A helical minibinder against phosphoglycerate mutase

The binder covers a patch of a Pseudomonadota phosphoglycerate mutase where two largely nonpolar helical stretches lie among loops, with acidic side chains at the margins and a glycine-rich turn to one side. The binder has 71 residues and presents its first two helices to this surface. All structures and effects on binding described here come from a prediction model, not from experiments.

Target sequence: MDLILWRHAEAEPGEPDRGRRLTSKGLKQAERIAAWLESRLPDTTRILVSPADRAQQTALALGRKFRTVDELAPGMGVAALLAAAGWPDSREPVLVVGHQPTLGEAAALLLSGEAASWPVKKGALWWLSTRTRGGTTVVTLKVAIGPDLV

Starting binder sequence: SEEDRVKQLEQALRWYEGLLKIAKNAKEREEALVYLLKKMKRILEQGPVSPEKLEEIFKKAVEIAEKYSKQ

Each design adds a mutation to the template, meaning the best binder so far. Residues numbered up to 71 below belong to the binder, and all higher numbers to the target.

With W15L, in helix 1, the binder is predicted to outperform the starting template. Trp15 lies against the target's Trp87 and Leu110, whereas the leucine packs on Leu82 and Leu109. A smaller aliphatic side chain seems to fit between these helical leucines better than the broad indole does. This design becomes the template.

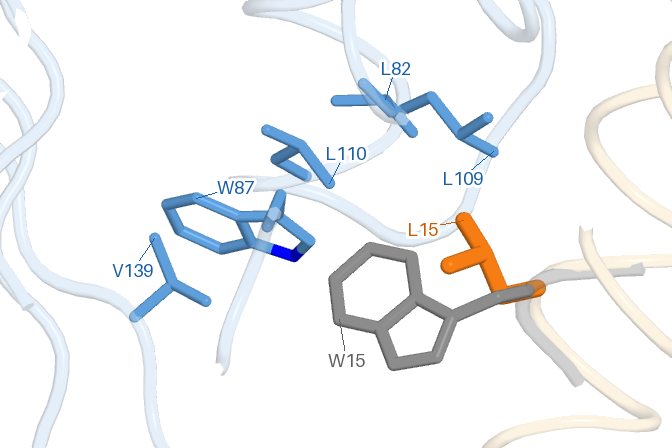
W15L, with the old side chain in gray, the new one in orange, and target residues including Leu82, Trp87, Leu109 and Leu110 in blue. The close-ups each come from a single predicted structure, whose polar contacts are dashed; the description keeps to bonds found in a majority of the models.

The I22T variant is a weaker predicted binder than the template. Near the end of helix 1, Ile22 packs on Val78 and Ala115, while threonine only grazes these and Glu105. Shrinking the side chain and adding a hydroxyl probably sacrifices nonpolar burial, which a new contact between Glu28 and the target's Gly77 does not repay.

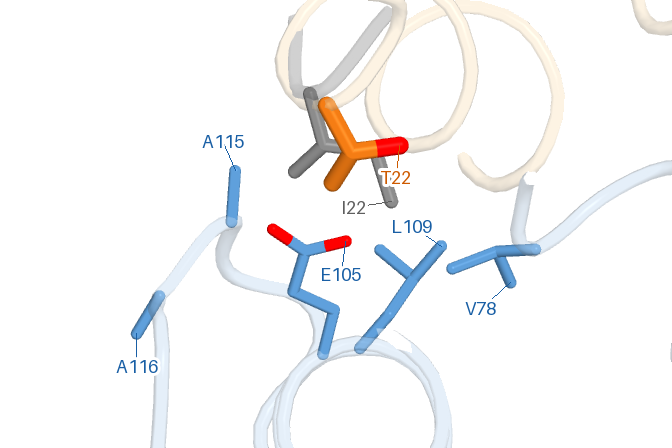
I22T beside target Val78, Glu105, Leu109 and Ala115.

With E31I introduced in helix 2, modelled affinity holds steady. Glu31 only brushes Met76, Ala79 and Ala80, and isoleucine settles against the two alanines. The added packing brings no evident benefit, so Glu31 stays.

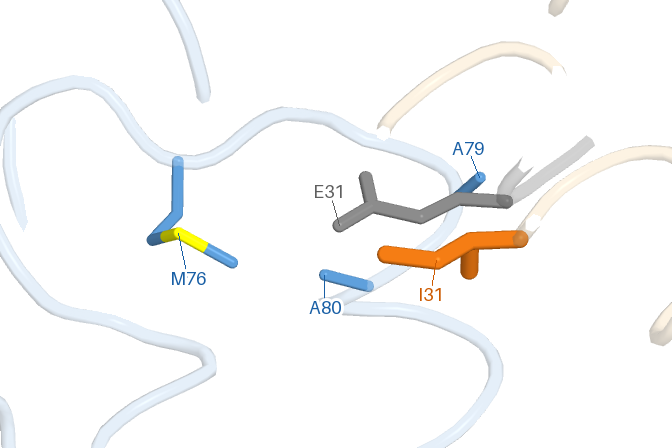
E31I with target Met76, Ala79 and Ala80.

For I22L, the model expects binding to rise. Where isoleucine meets Val78 and Ala115, leucine rests on Glu105, Leu109 and Ala115. Branching farther from the backbone probably helps it reach Leu109, and leucine also suits a helix better. The gain comes despite the loss of the salt bridge from Lys24 to the target's Glu105. The template now carries W15L+I22L.

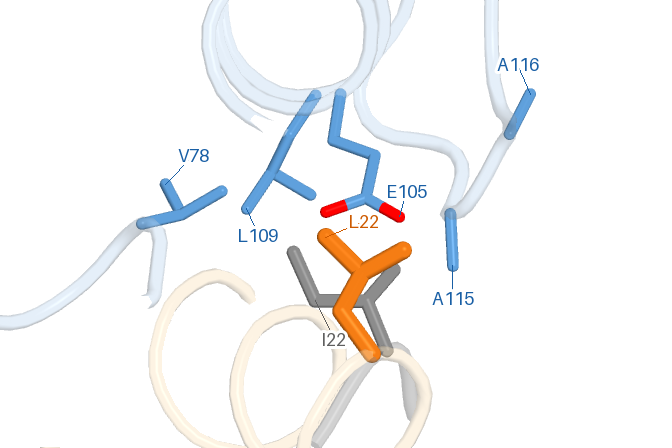
I22L among target Val78, Glu105, Leu109 and Ala115.

The binder with Q8M, early in helix 1, is predicted to be comparable to the template. Methionine leans on Gly135 just as glutamine does, and a glycine turn offers little for a greasier side chain to bury. Leu22 also picks up Val78 in this model, but the template stands.

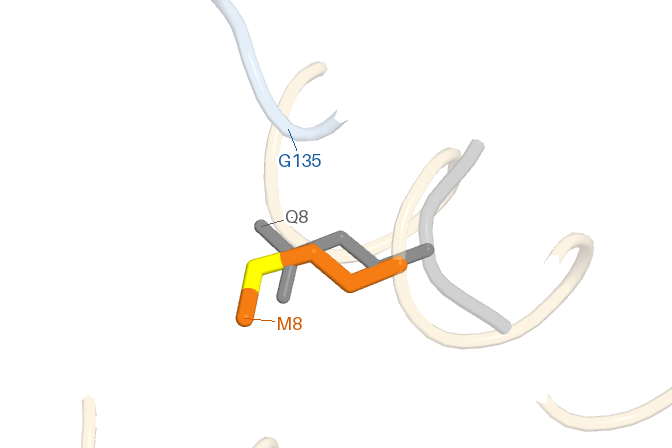
Q8M next to target Gly135.

With E31A, the binder performs like the template in the prediction. Alanine keeps only a glancing contact with Ala79, and the Lys24 salt bridge to Glu105 reappears. The glutamate seems to contribute little, though there is no advantage in removing it.

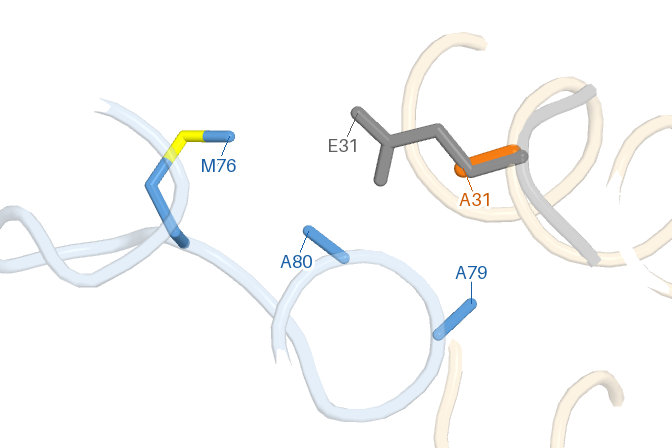
E31A with target Met76, Ala79 and Ala80.

The R42K variant, in helix 2, is no different from the template in computed binding. Lysine reproduces arginine's packing and salt bridge with Asp89, so either cation appears to serve. Leu22 again touches Val78, and Arg42 is retained.

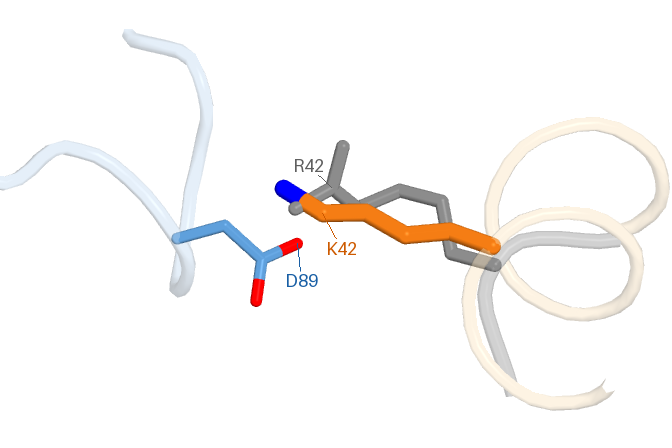
R42K facing target Asp89.

With Q8E introduced, predicted affinity is essentially unchanged. Glutamate preserves the packing on Gly135, a hydrogen bond forms between the two backbones, and Leu22 meets Val78. None of this is enough to displace the template.

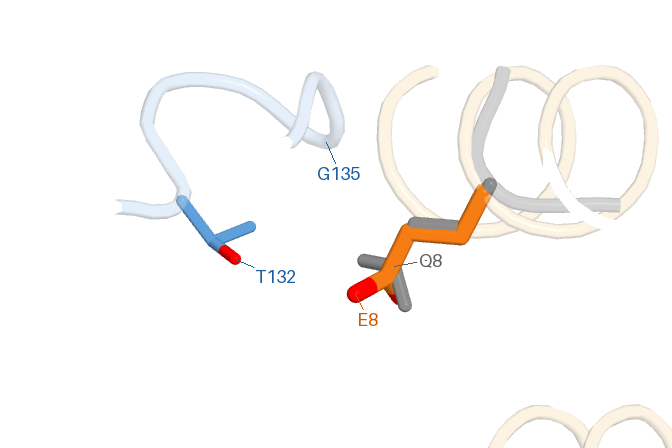
Q8E near target Thr132 and Gly135.

For L19A, the model expects binding to fall sharply. Leu19 sits on helix 1 between positions 15 and 22 and packs on Val78, Ala79 and Leu109, spanning both target helices. Alanine can barely reach the last two, probably leaving a hollow in the middle of the hydrophobic interface. The restored Lys24 salt bridge and a contact from Glu28 to Gly77 do not compensate.

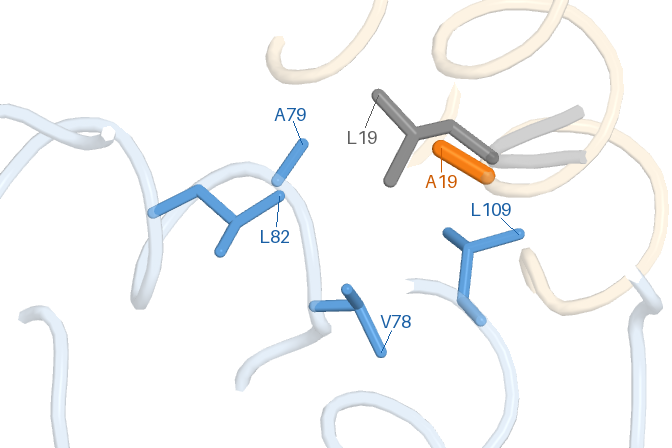
L19A among target Val78, Ala79, Leu82 and Leu109.

The binder with L15V is predicted to be weaker than the template. Valine gives up Leu82 and Leu109 and packs on Trp87 instead. Tyr35 trades its contact with Ala83 for packing on Trp87, while Leu22 gains Val78. Tryptophan and valine both miss the target leucines that Leu15 engages, which suggests that shape matters here more than bulk. Leu15 stays.

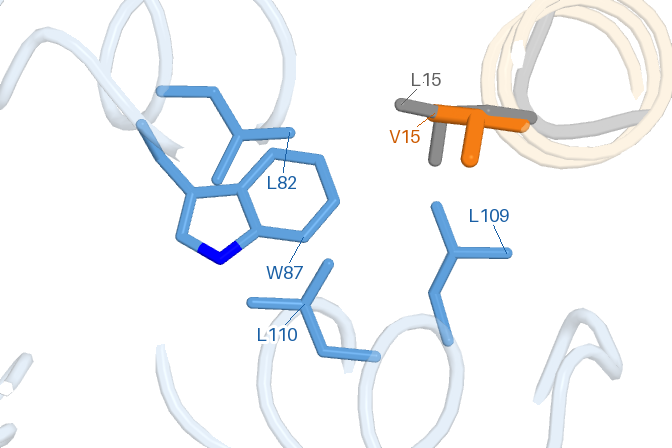
L15V among target Leu82, Trp87, Leu109 and Leu110.

With E31F, the binder is expected to perform about as well as the template. The ring packs on Ala79, Leu82 and Ala83, far more substantially than glutamate's light touch, and the pose shifts. Gln8 gains packing and hydrogen bonds with Thr136, but Asp4 leaves Gly134 and Gly135, and Gln11 loses its hydrogen bond to the Thr137 backbone. Gains and losses may simply cancel, and the mutation is not kept.

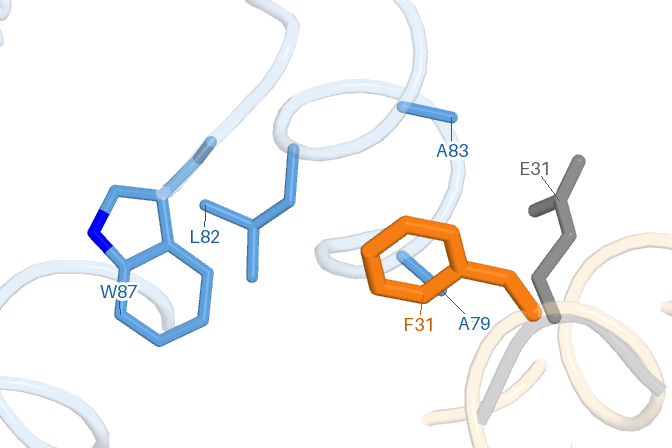
E31F with target Ala79, Leu82, Ala83 and Trp87, the old binder laid onto the new pose.

The Q8T variant matches the template in predicted binding. Threonine replaces glutamine's packing on Gly135 with hydrogen bonding to its backbone, and Leu22 touches Val78. Nonpolar, acidic and small polar replacements all fare alike at position 8, so Gln8 remains.

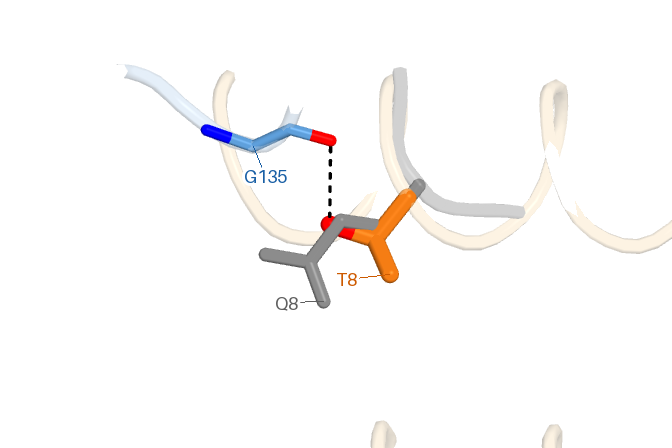
Q8T next to target Gly135.

With L22R introduced, modelled affinity drops steeply. Leu22 packs on Glu105, Leu109 and Ala115, but the model cannot place the arginine variant reliably, so there are no new contacts to interpret. Nearby Glu105 might seem to invite a cation, yet a long, charged side chain is plausibly a poor match for this mostly nonpolar site. Leu22 stays.

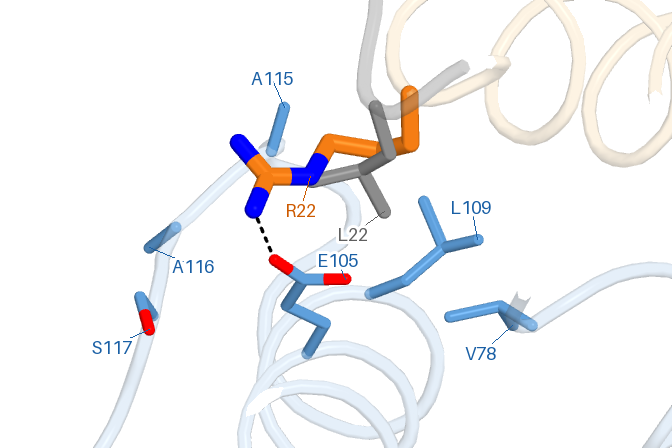
L22R with target Val78, Glu105, Leu109 and Ala115.

For A32L, in helix 2, the model expects a large fall in binding. Ala32 only skims Ala79, and leucine packs against it while the binder shifts. Leu15 and Tyr35 both lose Leu82, and Asp4 loses Gly135. New contacts from Gln11 to Thr136, Leu22 to Val78 and Lys24 to Gly77 do not make up for this. The likely explanation is that leucine has no room and levers the binder off its seat, so the template keeps alanine.

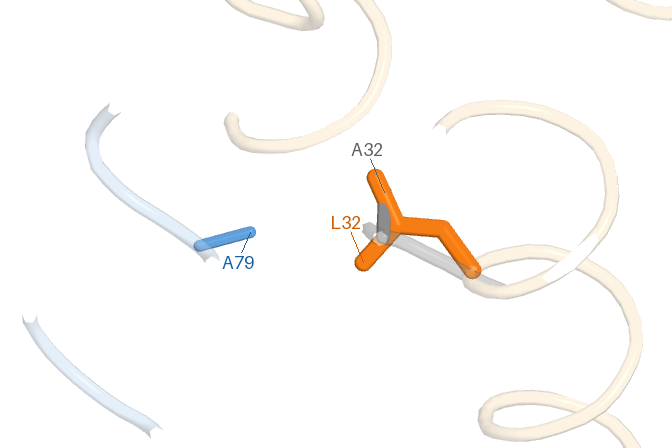
A32L against target Ala79.

The binder with R42Y is comparable to the template in the prediction. Tyrosine still packs on Asp89 but cannot form arginine's salt bridge, and Leu22 touches Val78. The ion pair at this position therefore looks dispensable, perhaps because Lys39 also pairs with Asp89. The template is unchanged.

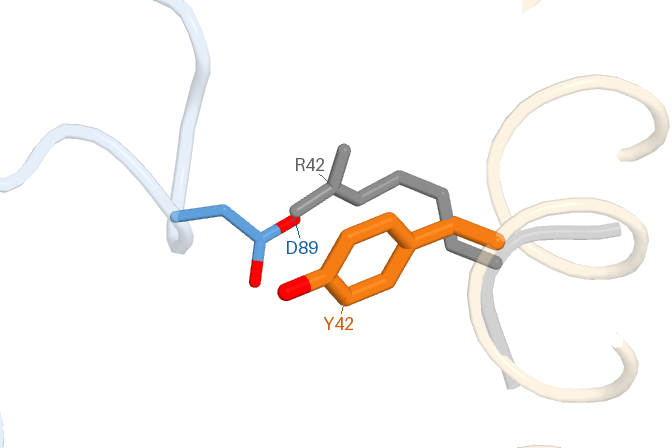
R42Y facing target Asp89.

With K39R, in helix 2, the binder is predicted to outperform the template. In the template Lys39 forms a salt bridge with Asp89, and arginine keeps it while also packing on Pro88. The broad guanidinium group may help it cover the loop while holding the carboxylate. Leu22 gains Val78 too, but that contact also appears in several neutral designs and is unlikely to explain the gain. K39R joins the template.

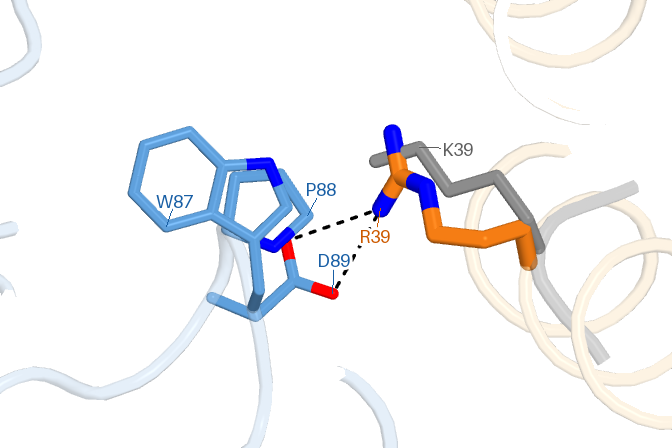
K39R with target Trp87, Pro88 and Asp89.

The K7N variant, early in helix 1, is no different from the template in expected binding. Lys7 only brushes Gly134, Gly135 and Thr136, while asparagine forms a hydrogen bond to the Gly134 backbone. An exposed bond like this may do little more than replace one with water, and Lys7 stays.

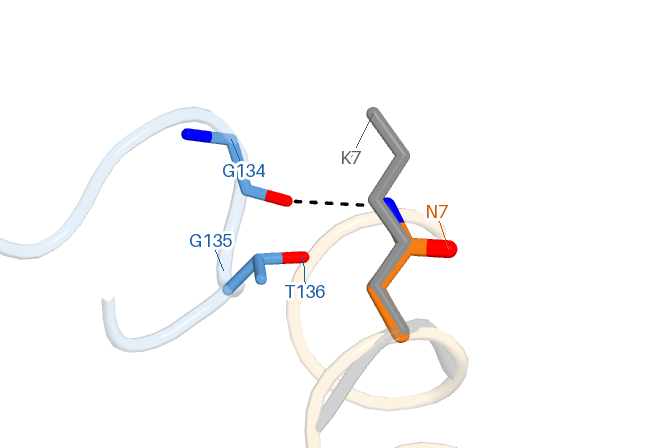
K7N near target Gly134, Gly135 and Thr136.

The best design overall is W15L+I22L+K39R, which is predicted to bind far better than the starting binder and has a confidently modelled interface.

Final binder sequence: SEEDRVKQLEQALRLYEGLLKLAKNAKEREEALVYLLKRMKRILEQGPVSPEKLEEIFKKAVEIAEKYSKQ

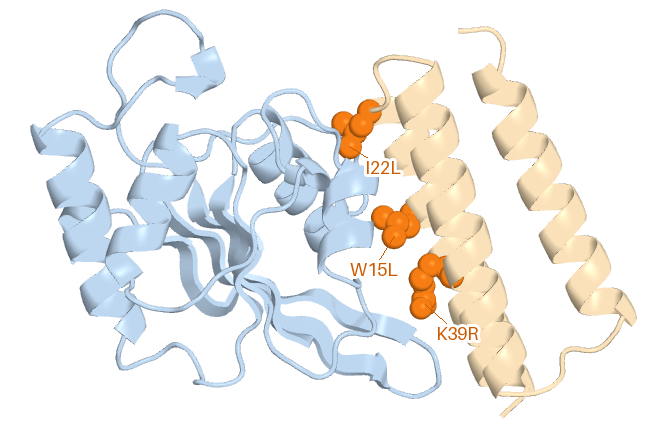
The final complex, with the target in pale blue, the binder in pale orange, and the side chains that differ from the start as orange spheres.

The predictions favor a stripe of leucines at binder positions 15, 19 and 22, all meeting the target's Leu109 and together covering Val78, Ala79, Leu82 and Ala115. On helix 2, they prefer arginine at 39, lying on Pro88 and paired with Asp89. Tyr35 packs on Leu82 and Ala83 and hydrogen bonds to the Trp87 backbone, and Gln11 hydrogen bonds to the Thr137 backbone, though neither is tested by mutation. Positions 7, 8, 31 and 42 tolerate the replacements tried, and extra packing or hydrogen bonds there bring no predicted gain. The predictions argue against shortening any of the three leucines, placing tryptophan at 15 or a polar or charged residue at 22, and crowding position 32, where alanine lets the binder sit close to the target.